An isoleucine set between two glycines is the most distinctive residue of the binding site on this target, a DUF1697 domain-containing protein from Paracoccaceae. It offers a hydrophobic side chain amid accessible backbone, on a surface that also carries several arginines. The binder is a helical miniprotein of 79 residues. Structures and effects on binding alike are computed predictions, and none has been measured.

Target sequence: MTVWVCLLRGVNVGGANRLPMPEFRALLADLGLPGAVSHIQSGNAVFRAAEAPEVLAARISHGLARRFGIATPVLLRSLAQIEAALAANPFPEAAPTALHFFFLGNGLSDDLQVSLQARAVDGETLVVANDLAWLHAPVGIGRSRLAEALGRLKLPVTARNLRTVQALAKIARTLP

Starting binder: VDKEALEQLIEVFKNDGYSPSDARVEELLQLVELEISEKEQEEAFKAYSKYAKKVEKNKGKPTKKDRKKVIKDLKKILG

Predicted starting complex, target first:
Amino acid sequence: MTVWVCLLRGVNVGGANRLPMPEFRALLADLGLPGAVSHIQSGNAVFRAAEAPEVLAARISHGLARRFGIATPVLLRSLAQIEAALAANPFPEAAPTALHFFFLGNGLSDDLQVSLQARAVDGETLVVANDLAWLHAPVGIGRSRLAEALGRLKLPVTARNLRTVQALAKIARTLP
Amino acid sequence: VDKEALEQLIEVFKNDGYSPSDARVEELLQLVELEISEKEQEEAFKAYSKYAKKVEKNKGKPTKKDRKKVIKDLKKILG
């Protein structure tokens, strides 16, 4: 049984994708994932499952579409992957609200990484490793042209700041 | 707890005239959840949803009036 962190993109940030967390947890239970713990309203859930992450992501995505009419990327990371992401953080001195983890459905090509880096303003820095990017935005993500560009990529992507990732890891470590 | 993310969200609407689909807005709204009560979260989501609906009706182009309205509504939560 693996502990999975489920990350939804763009729920509860506008009228089109409203998903109350009690209803999300009920869906997960009906899909065979009882006892899931959610964190805040942004579509974060932690649960145990034995299935492959591709199977879980497809099942959750299908359930969201059928029950709620929500078509959004479903990204999964194991606790081991979350802990590795925290350990590999290239910005250990960054404030937790100024460091953002961009979880990617696919790796980024070298050319795309160079193109993204060229958009940096106000001292922001992007580091990419496989299907994860760390964005340090010292003046805040609201002024980040890198965050804007990452959000427009034609691949599944969602972001959480370091504070949220740390909270999700703590929940995952303590899951019964 | 400071309302830093809410302040940043307001600044984005003031300076950039934000699209509802912008990843910066999505991330800031997620961070705002950590700063405000559940009742205030409902108010913020309502204000942003009205804005997003108007922007979509205007083919993704927010008007100055729409931006002023969402800023006003969010500032009420800021205090």

The binder's second helix lies across the site, from that isoleucine, Ile141, to the target's Ile40, with the first and third helices on its flanks. All mutations are in the binder. Each variant is built on and compared with the reference, the best design up to that point.

## Variant 1

N15Y + E27V is predicted to be neutral, so the starting design remains the reference. The loop residue Asn15 had no stable contact, whereas Tyr15 rests against the target's Arg143. In the second helix, Glu27 hydrogen-bonded to the target's His100 and touched Ile141 and Ala159, but the pose shifts and Val27 reaches none of them. Gains and losses may cancel.

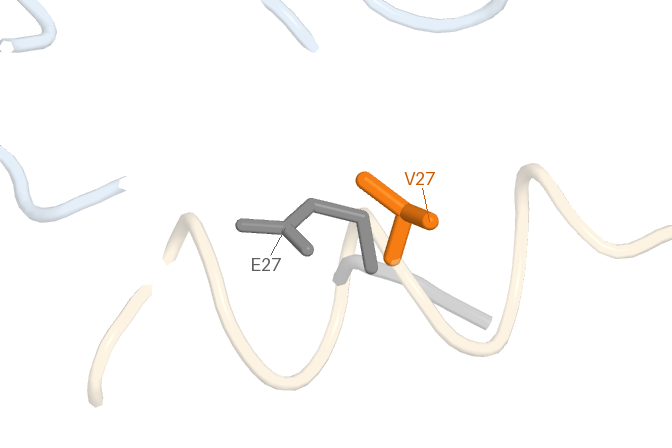
E27V, with the old binder laid onto the new pose and no target residue near enough to draw; close-ups show old side chains in gray, new ones in orange and target residues in blue. In every panel, a dashed line is a polar contact in that particular model; the text counts only contacts that most of the models share.

## Variant 2

E27V + L34E comes out ahead in the prediction and becomes the reference. The pose moves again, and this time Val27 sits against the target's His100, Ile141 and Ala159, a largely nonpolar patch that plausibly suits it. Further along the helix, Leu34 lay against the target's Ile40, while Glu34 hydrogen-bonds to His39 and Thr164. Either mutation, or both, could be responsible.

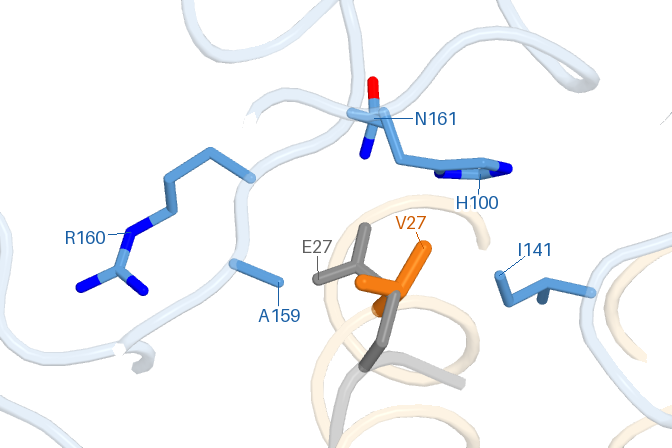
E27V beside the target's His100, Ile141, Ala159, Arg160 and Asn161.

## Variant 3

N15Y + S21G + L28A is predicted to be strongly beneficial, and all three mutations are carried forward. Tyr15 again meets the target's Arg143, which also gains a salt bridge with the binder's Glu11. In the loop, Ser21's backbone hydrogen bond to the target's Arg9 dwindles to a faint contact with Gly21, and Ala28 gives up the leucine's contact with target Ile141. Smaller residues may let the binder settle better, though the individual contributions cannot be separated.

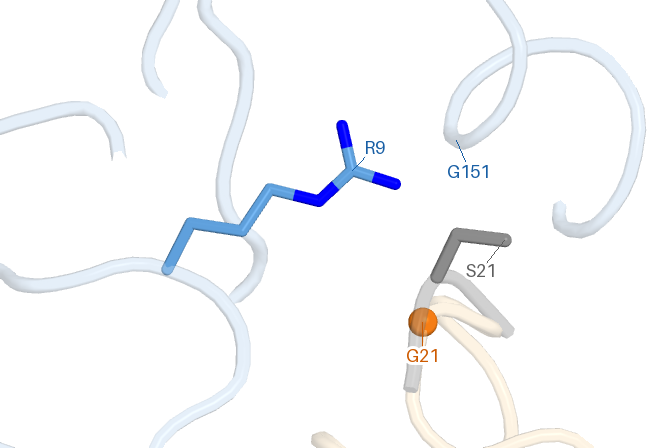
S21G with the target's Arg9 and Gly151.

## Variant 4

With V12F the prediction is essentially unchanged, and the reference stands. Val12, in the first helix, only grazes the target's Gly142, whereas phenylalanine lies against it. There appears to be room for a ring here but little to gain from one.

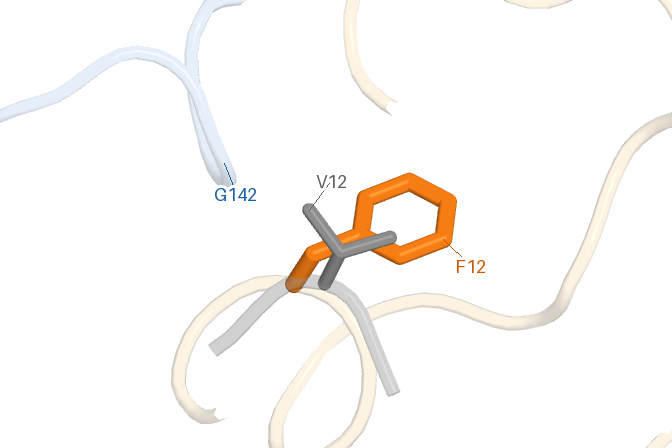
V12F next to the target's Gly142.

## Variant 5

F45T is predicted to be beneficial and is adopted. Phe45, in the third helix, touched the target's Asn12 and Arg18, and threonine keeps only Asn12. Elsewhere, the binder's Glu26 gains contact with target Val13. A small polar side chain may fit these polar neighbours better than a bulky ring.

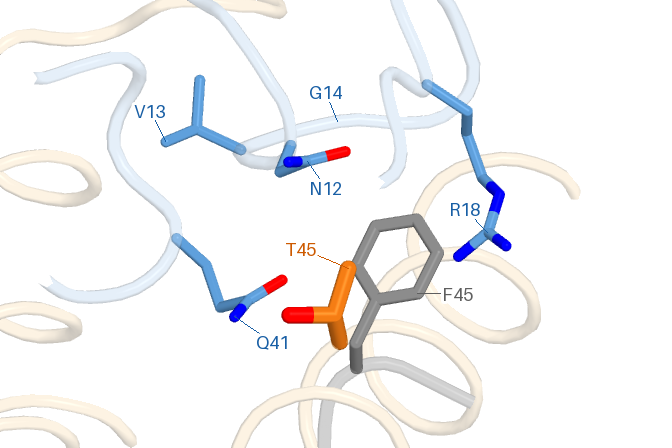
F45T among the target's Asn12, Val13, Gly14, Arg18 and Gln41.

## Variant 6

E34D + E42Y comes out behind in the prediction and is dropped. The shorter Asp34 forms a salt bridge with the target's Arg163 but loses the glutamate's hydrogen bonds to His39 and Thr164. Position 42, in the third helix, previously just brushed the target's Gln41; tyrosine now contacts it and Pro20, and hydrogen-bonds to Arg18. These additions may not make up for the shorter reach at position 34.

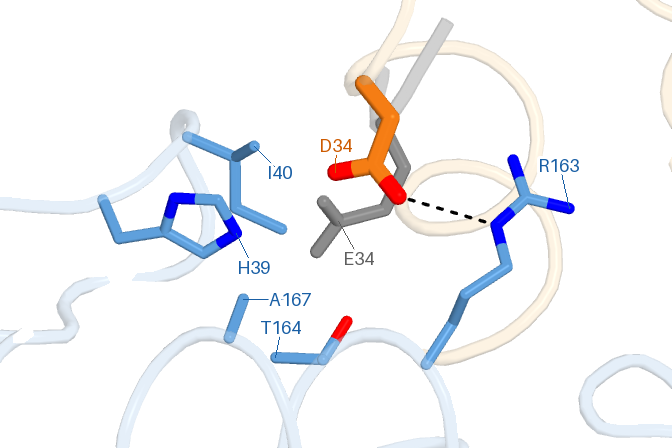
E34D with the target's His39, Ile40, Arg163, Thr164 and Ala167.

## Variant 7

For R24E + E34L + K53Q the predicted effect is strongly deleterious. Leu34 keeps the glutamate's neighbours but cannot hydrogen-bond to the target's His39 and Thr164. The charge reversal at position 24, in the second helix, relieves a like-charge approach to the target's Arg145 but puts an acid against its Glu148. Gln53 touches target Gly15 as the lysine did, so the other two mutations are the likelier causes. The reference is retained.

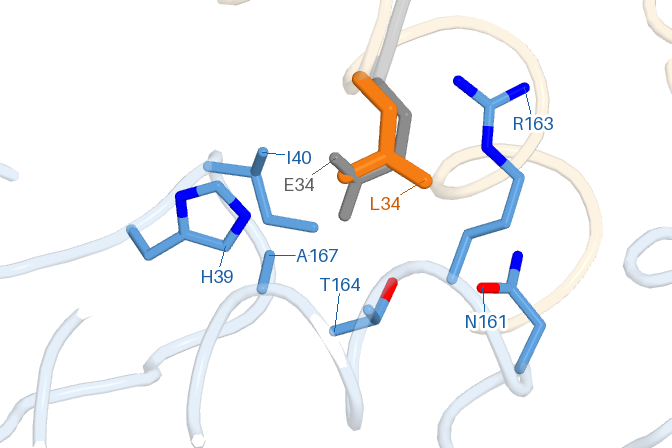
E34L with the target's His39, Ile40, Asn161, Arg163, Thr164 and Ala167.

## Variant 8

E26R + E38F falls far behind in the prediction and is discarded. No reliable binding mode emerges, leaving only the old contacts to interpret. Glu26, in the second helix, hydrogen-bonds to the target's Thr158 and the backbone of Gly10 and Ala159, and forms a salt bridge with Arg160. Arginine would bring positive charge into a site arranged for a carboxylate. Glu38, in the third helix, has only marginal contacts with target Arg25 and Gln41.

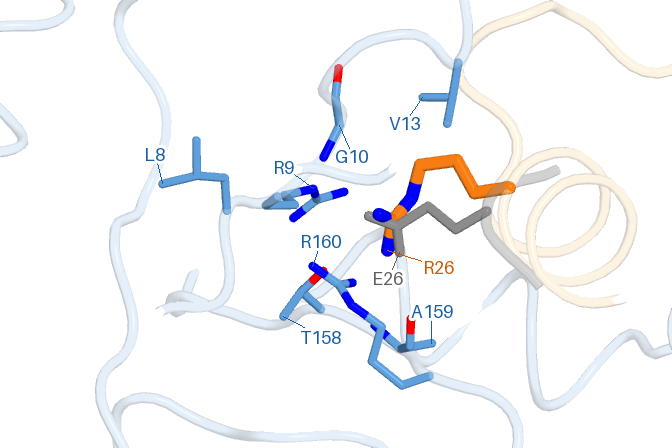
E26R, laid onto the earlier pose, with the target's Arg9, Gly10, Thr158, Ala159 and Arg160.

## Variant 9

E26F + E38N + K53E is predicted to be highly deleterious and is not kept. Again the binder cannot be placed with confidence. Phenylalanine could make none of Glu26's polar side-chain interactions, while Glu38 was peripheral and Lys53 merely rested on the target's Gly15. Losing Glu26 would explain both this result and the previous one, although position 38 also changes in both.

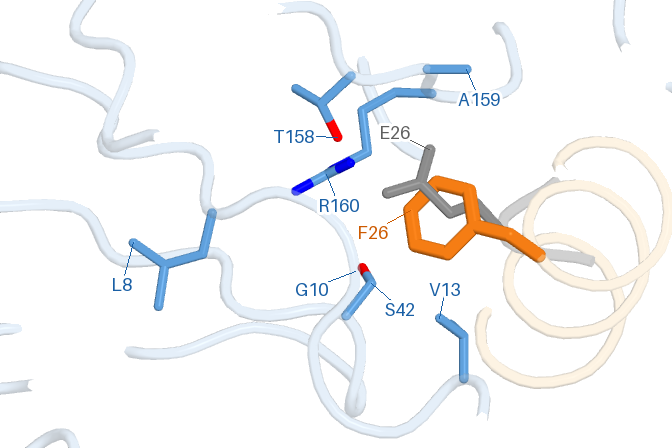
E26F, laid onto the earlier pose, with the target's Gly10, Val13, Thr158, Ala159 and Arg160.

## Variant 10

Q8L + R24M + Q41R comes out far behind in the prediction, with no dependable pose, and the reference holds. The binder's Gln8, in the first helix, hydrogen-bonds to the backbone of target Ile141, which a leucine side chain cannot do. Methionine removes the charge of Arg24 beside target Glu148. The binder's Gln41, in the third helix, touches the target's Ile40 and hydrogen-bonds to the target's own Gln41, a fit arginine may disturb. Any of these could matter.

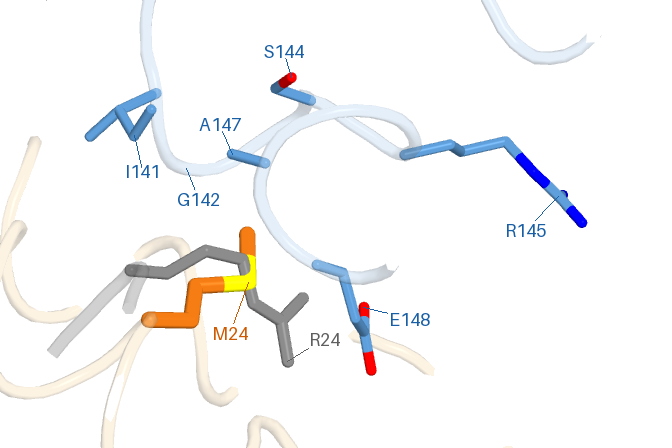
R24M with the target's Ile141, Gly142, Ser144, Arg145, Ala147 and Glu148.

## Variant 11

A strongly deleterious effect is predicted for E33K + Q41R + A52F, which is set aside without yielding a credible pose. The binder's Glu33 and Gln41 both contact the target's Ile40 and Gln41, with Glu33 hydrogen-bonding to the backbone of the latter. Two positive side chains may be poorly accommodated there. Ala52, in the third helix, sits against target Gly14, where a ring could also cause crowding.

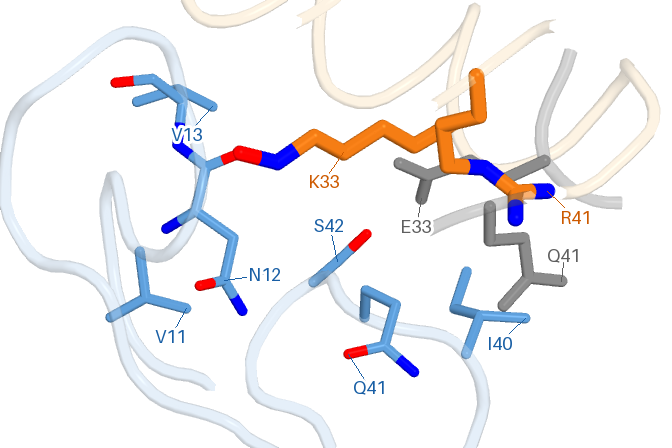
E33K + Q41R near the target's Asn12, Val13, Ile40, Gln41 and Ser42.

## Variant 12

G17S + E40D comes out ahead in the prediction and becomes the new reference. Neither position 17, in a loop, nor position 40, in the third helix, makes stable contact with the target before or after mutation. The contacts do not explain this gain.

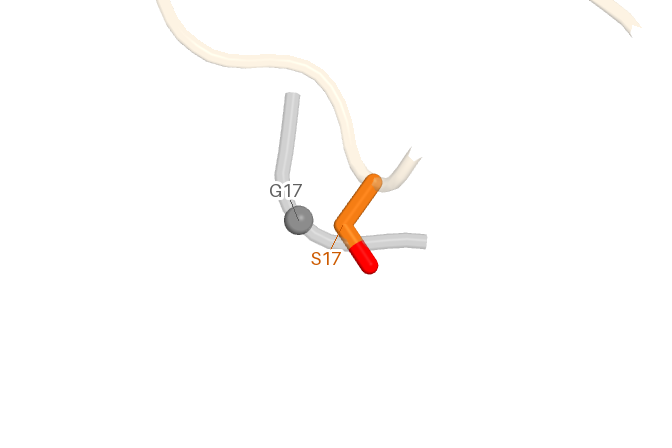
G17S, with no target residue close enough to be drawn.

## Variant 13

E11D + L29M + E33R is predicted to be severely deleterious and is rejected. Asp11 still touches the target's Arg143 and adds Gly142, and Met29 takes over the leucine's contact with Val13. Arg33, however, leaves the target's Ile40 and Gln41 for hydrogen bonds to Ser42 and the Asn12 backbone. The pose shifts, and the binder's Glu26 loses its bond to target Ala159. The charge reversal is a plausible cause, but is not isolated.

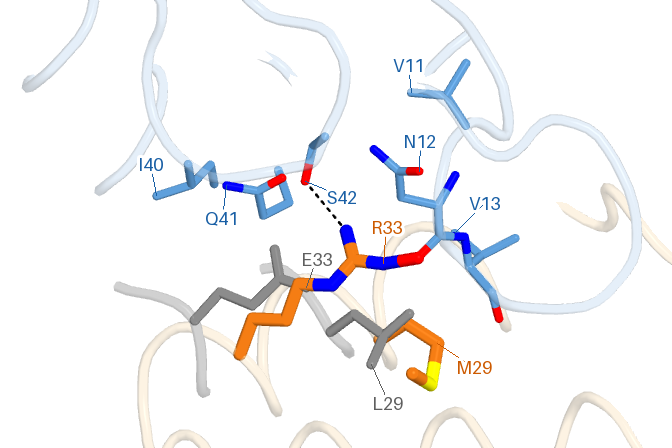
E33R + L29M with the target's Asn12, Val13, Ile40, Gln41 and Ser42.

## Variant 14

A28Q comes out behind in the prediction, so alanine stays. Ala28 scarcely reaches the target's Ile141, while glutamine presses against it. The binder's Glu4, Gln8 and Tyr15 meanwhile lose hydrogen bonds to target Thr97, Ile141 and Arg143, respectively. Extra bulk here seems to displace the first helix, consistent with the earlier gain that included L28A.

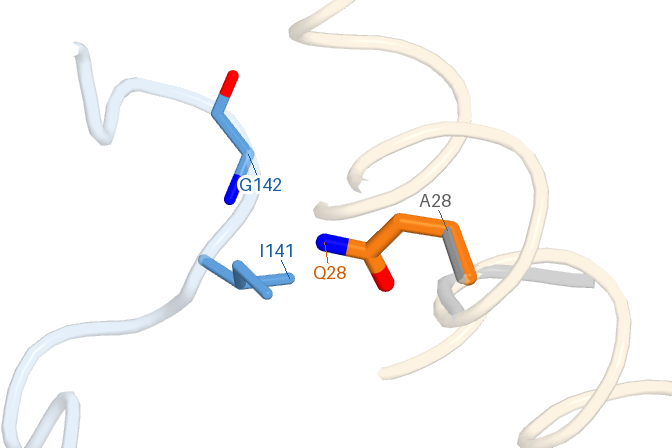
A28Q beside the target's Ile141 and Gly142.

## Variant 15

V27R alone is predicted to be strongly deleterious and is not retained. Arginine keeps contact with the target's Ile141 and Ala159 and hydrogen-bonds to His100, but also lies against the like-charged Arg160. The pose shifts, and the binder's Ala23, Arg24 and Val25 lose contact with target Phe102, Ile141 and Val13, respectively. A long cation apparently fits poorly where compact valine sat.

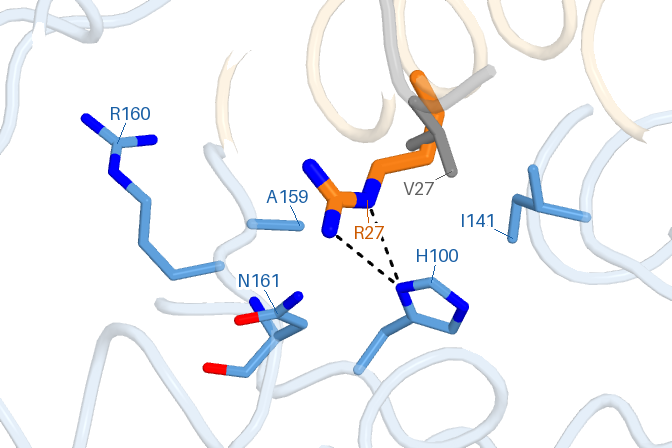
V27R, with the old binder laid onto the new pose, among the target's His100, Ile141, Ala159, Arg160 and Asn161.

## Variant 16

The prediction puts V12L + Q41P far behind the reference, which is kept. Leu12 contacts the target's Gly142, much as the neutral phenylalanine did, so suspicion falls on the proline. It abandons the binder glutamine's contacts with target Ile40 and Gln41 and, lacking a backbone amide hydrogen, may distort the third helix.

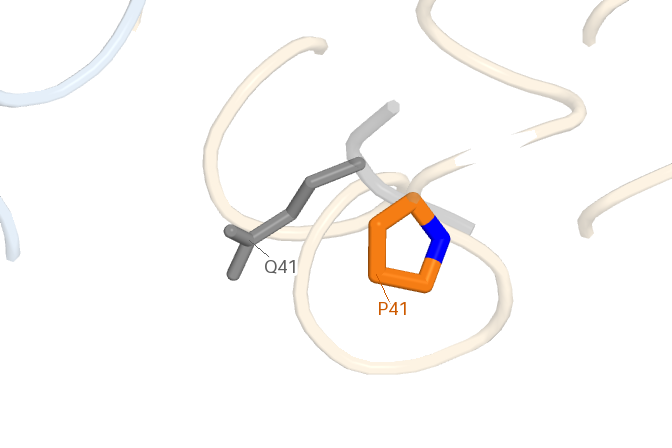
Q41P, with the old binder laid onto the new pose and no target residue within drawing range.

## Variant 17

Y15F + E33N is predicted to be highly deleterious and is also dropped. Phe15 still rests on the target's Arg143 but lacks the hydroxyl that hydrogen-bonded to it. The shorter Asn33 loses the bond to the backbone of target Gln41 and only skims Asn12 and Ile40. Each mutation removes a polar contact, and their shares of the loss are unknown.

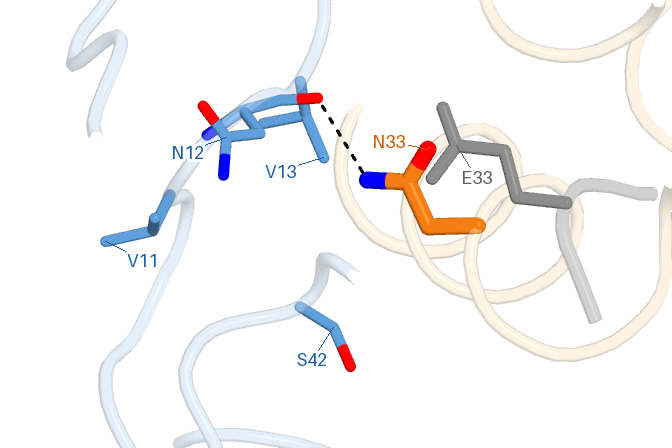
E33N, with the old binder laid onto the new pose, near the target's Val11, Asn12, Val13 and Ser42.

## Variant 18

V27I + L31I comes out far behind in the prediction and is not adopted. Ile27 keeps the valine's contacts and adds the target's Phe102, while Ile31 touches target Thr97 and Asn161 as leucine did. Yet the binder's Glu26 loses its hydrogen bonds to target Thr158 and Ala159. Small changes in size and branching may be enough to unseat the second helix.

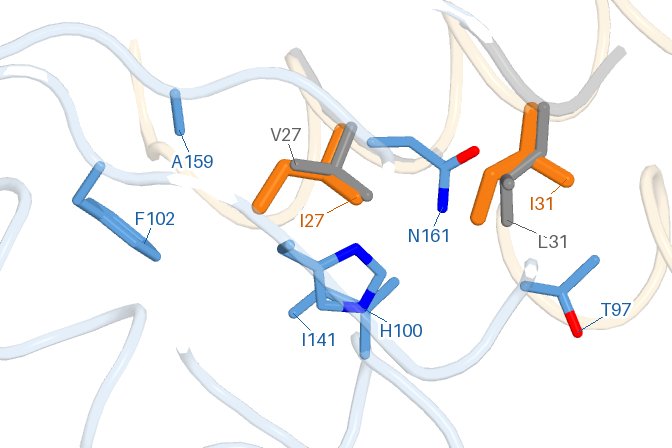
V27I + L31I with the target's Thr97, His100, Phe102, Ile141, Ala159 and Asn161.

## What the target asks of a binder

The best design is variant 12, which carries N15Y + G17S + S21G + E27V + L28A + L34E + E40D + F45T. It comes out far ahead of the starting binder in the prediction, with a confidently modelled interface.

Final binder: VDKEALEQLIEVFKYDSYSPGDARVEVALQLVEEEISEKDQEEATKAYSKYAKKVEKNKGKPTKKDRKKVIKDLKKILG

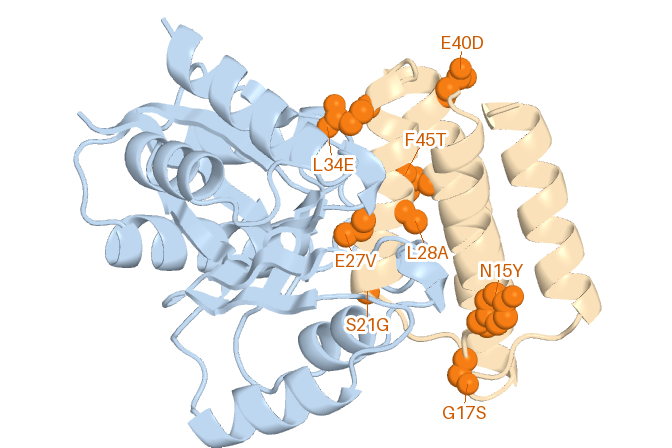
The final complex, with the target in pale blue, the binder in pale orange and side chains that differ from the start as orange spheres.

The predictions favor an interface carried by the binder's second helix, with three glutamates. Glu26 engages the target's Arg160, Thr158 and nearby backbone, Glu33 reaches the backbone of target Gln41, and Glu34 bonds to target His39 and Thr164. Every variant that replaced one of them fared worse, though always alongside other mutations. Between them, the preference is for a compact valine at position 27, against the target's His100, Ile141 and Ala159, and a small alanine at position 28.

On the flanks, the predictions favor threonine over phenylalanine at binder position 45. More tentatively, they support Tyr15 against the target's Arg143, glutamines at 8 and 41 for hydrogen bonding, and keeping Arg24 and Leu31. Position 12 tolerates added bulk without evident reward.

The changes to avoid, on these predictions, are positive charge at binder positions 26, 27 or 33, shorter side chains at 33 or 34, larger ones at 27 or 28, and proline at 41. Added contacts seem to be of little use when they disturb the hydrogen bonds that hold the helices against the target.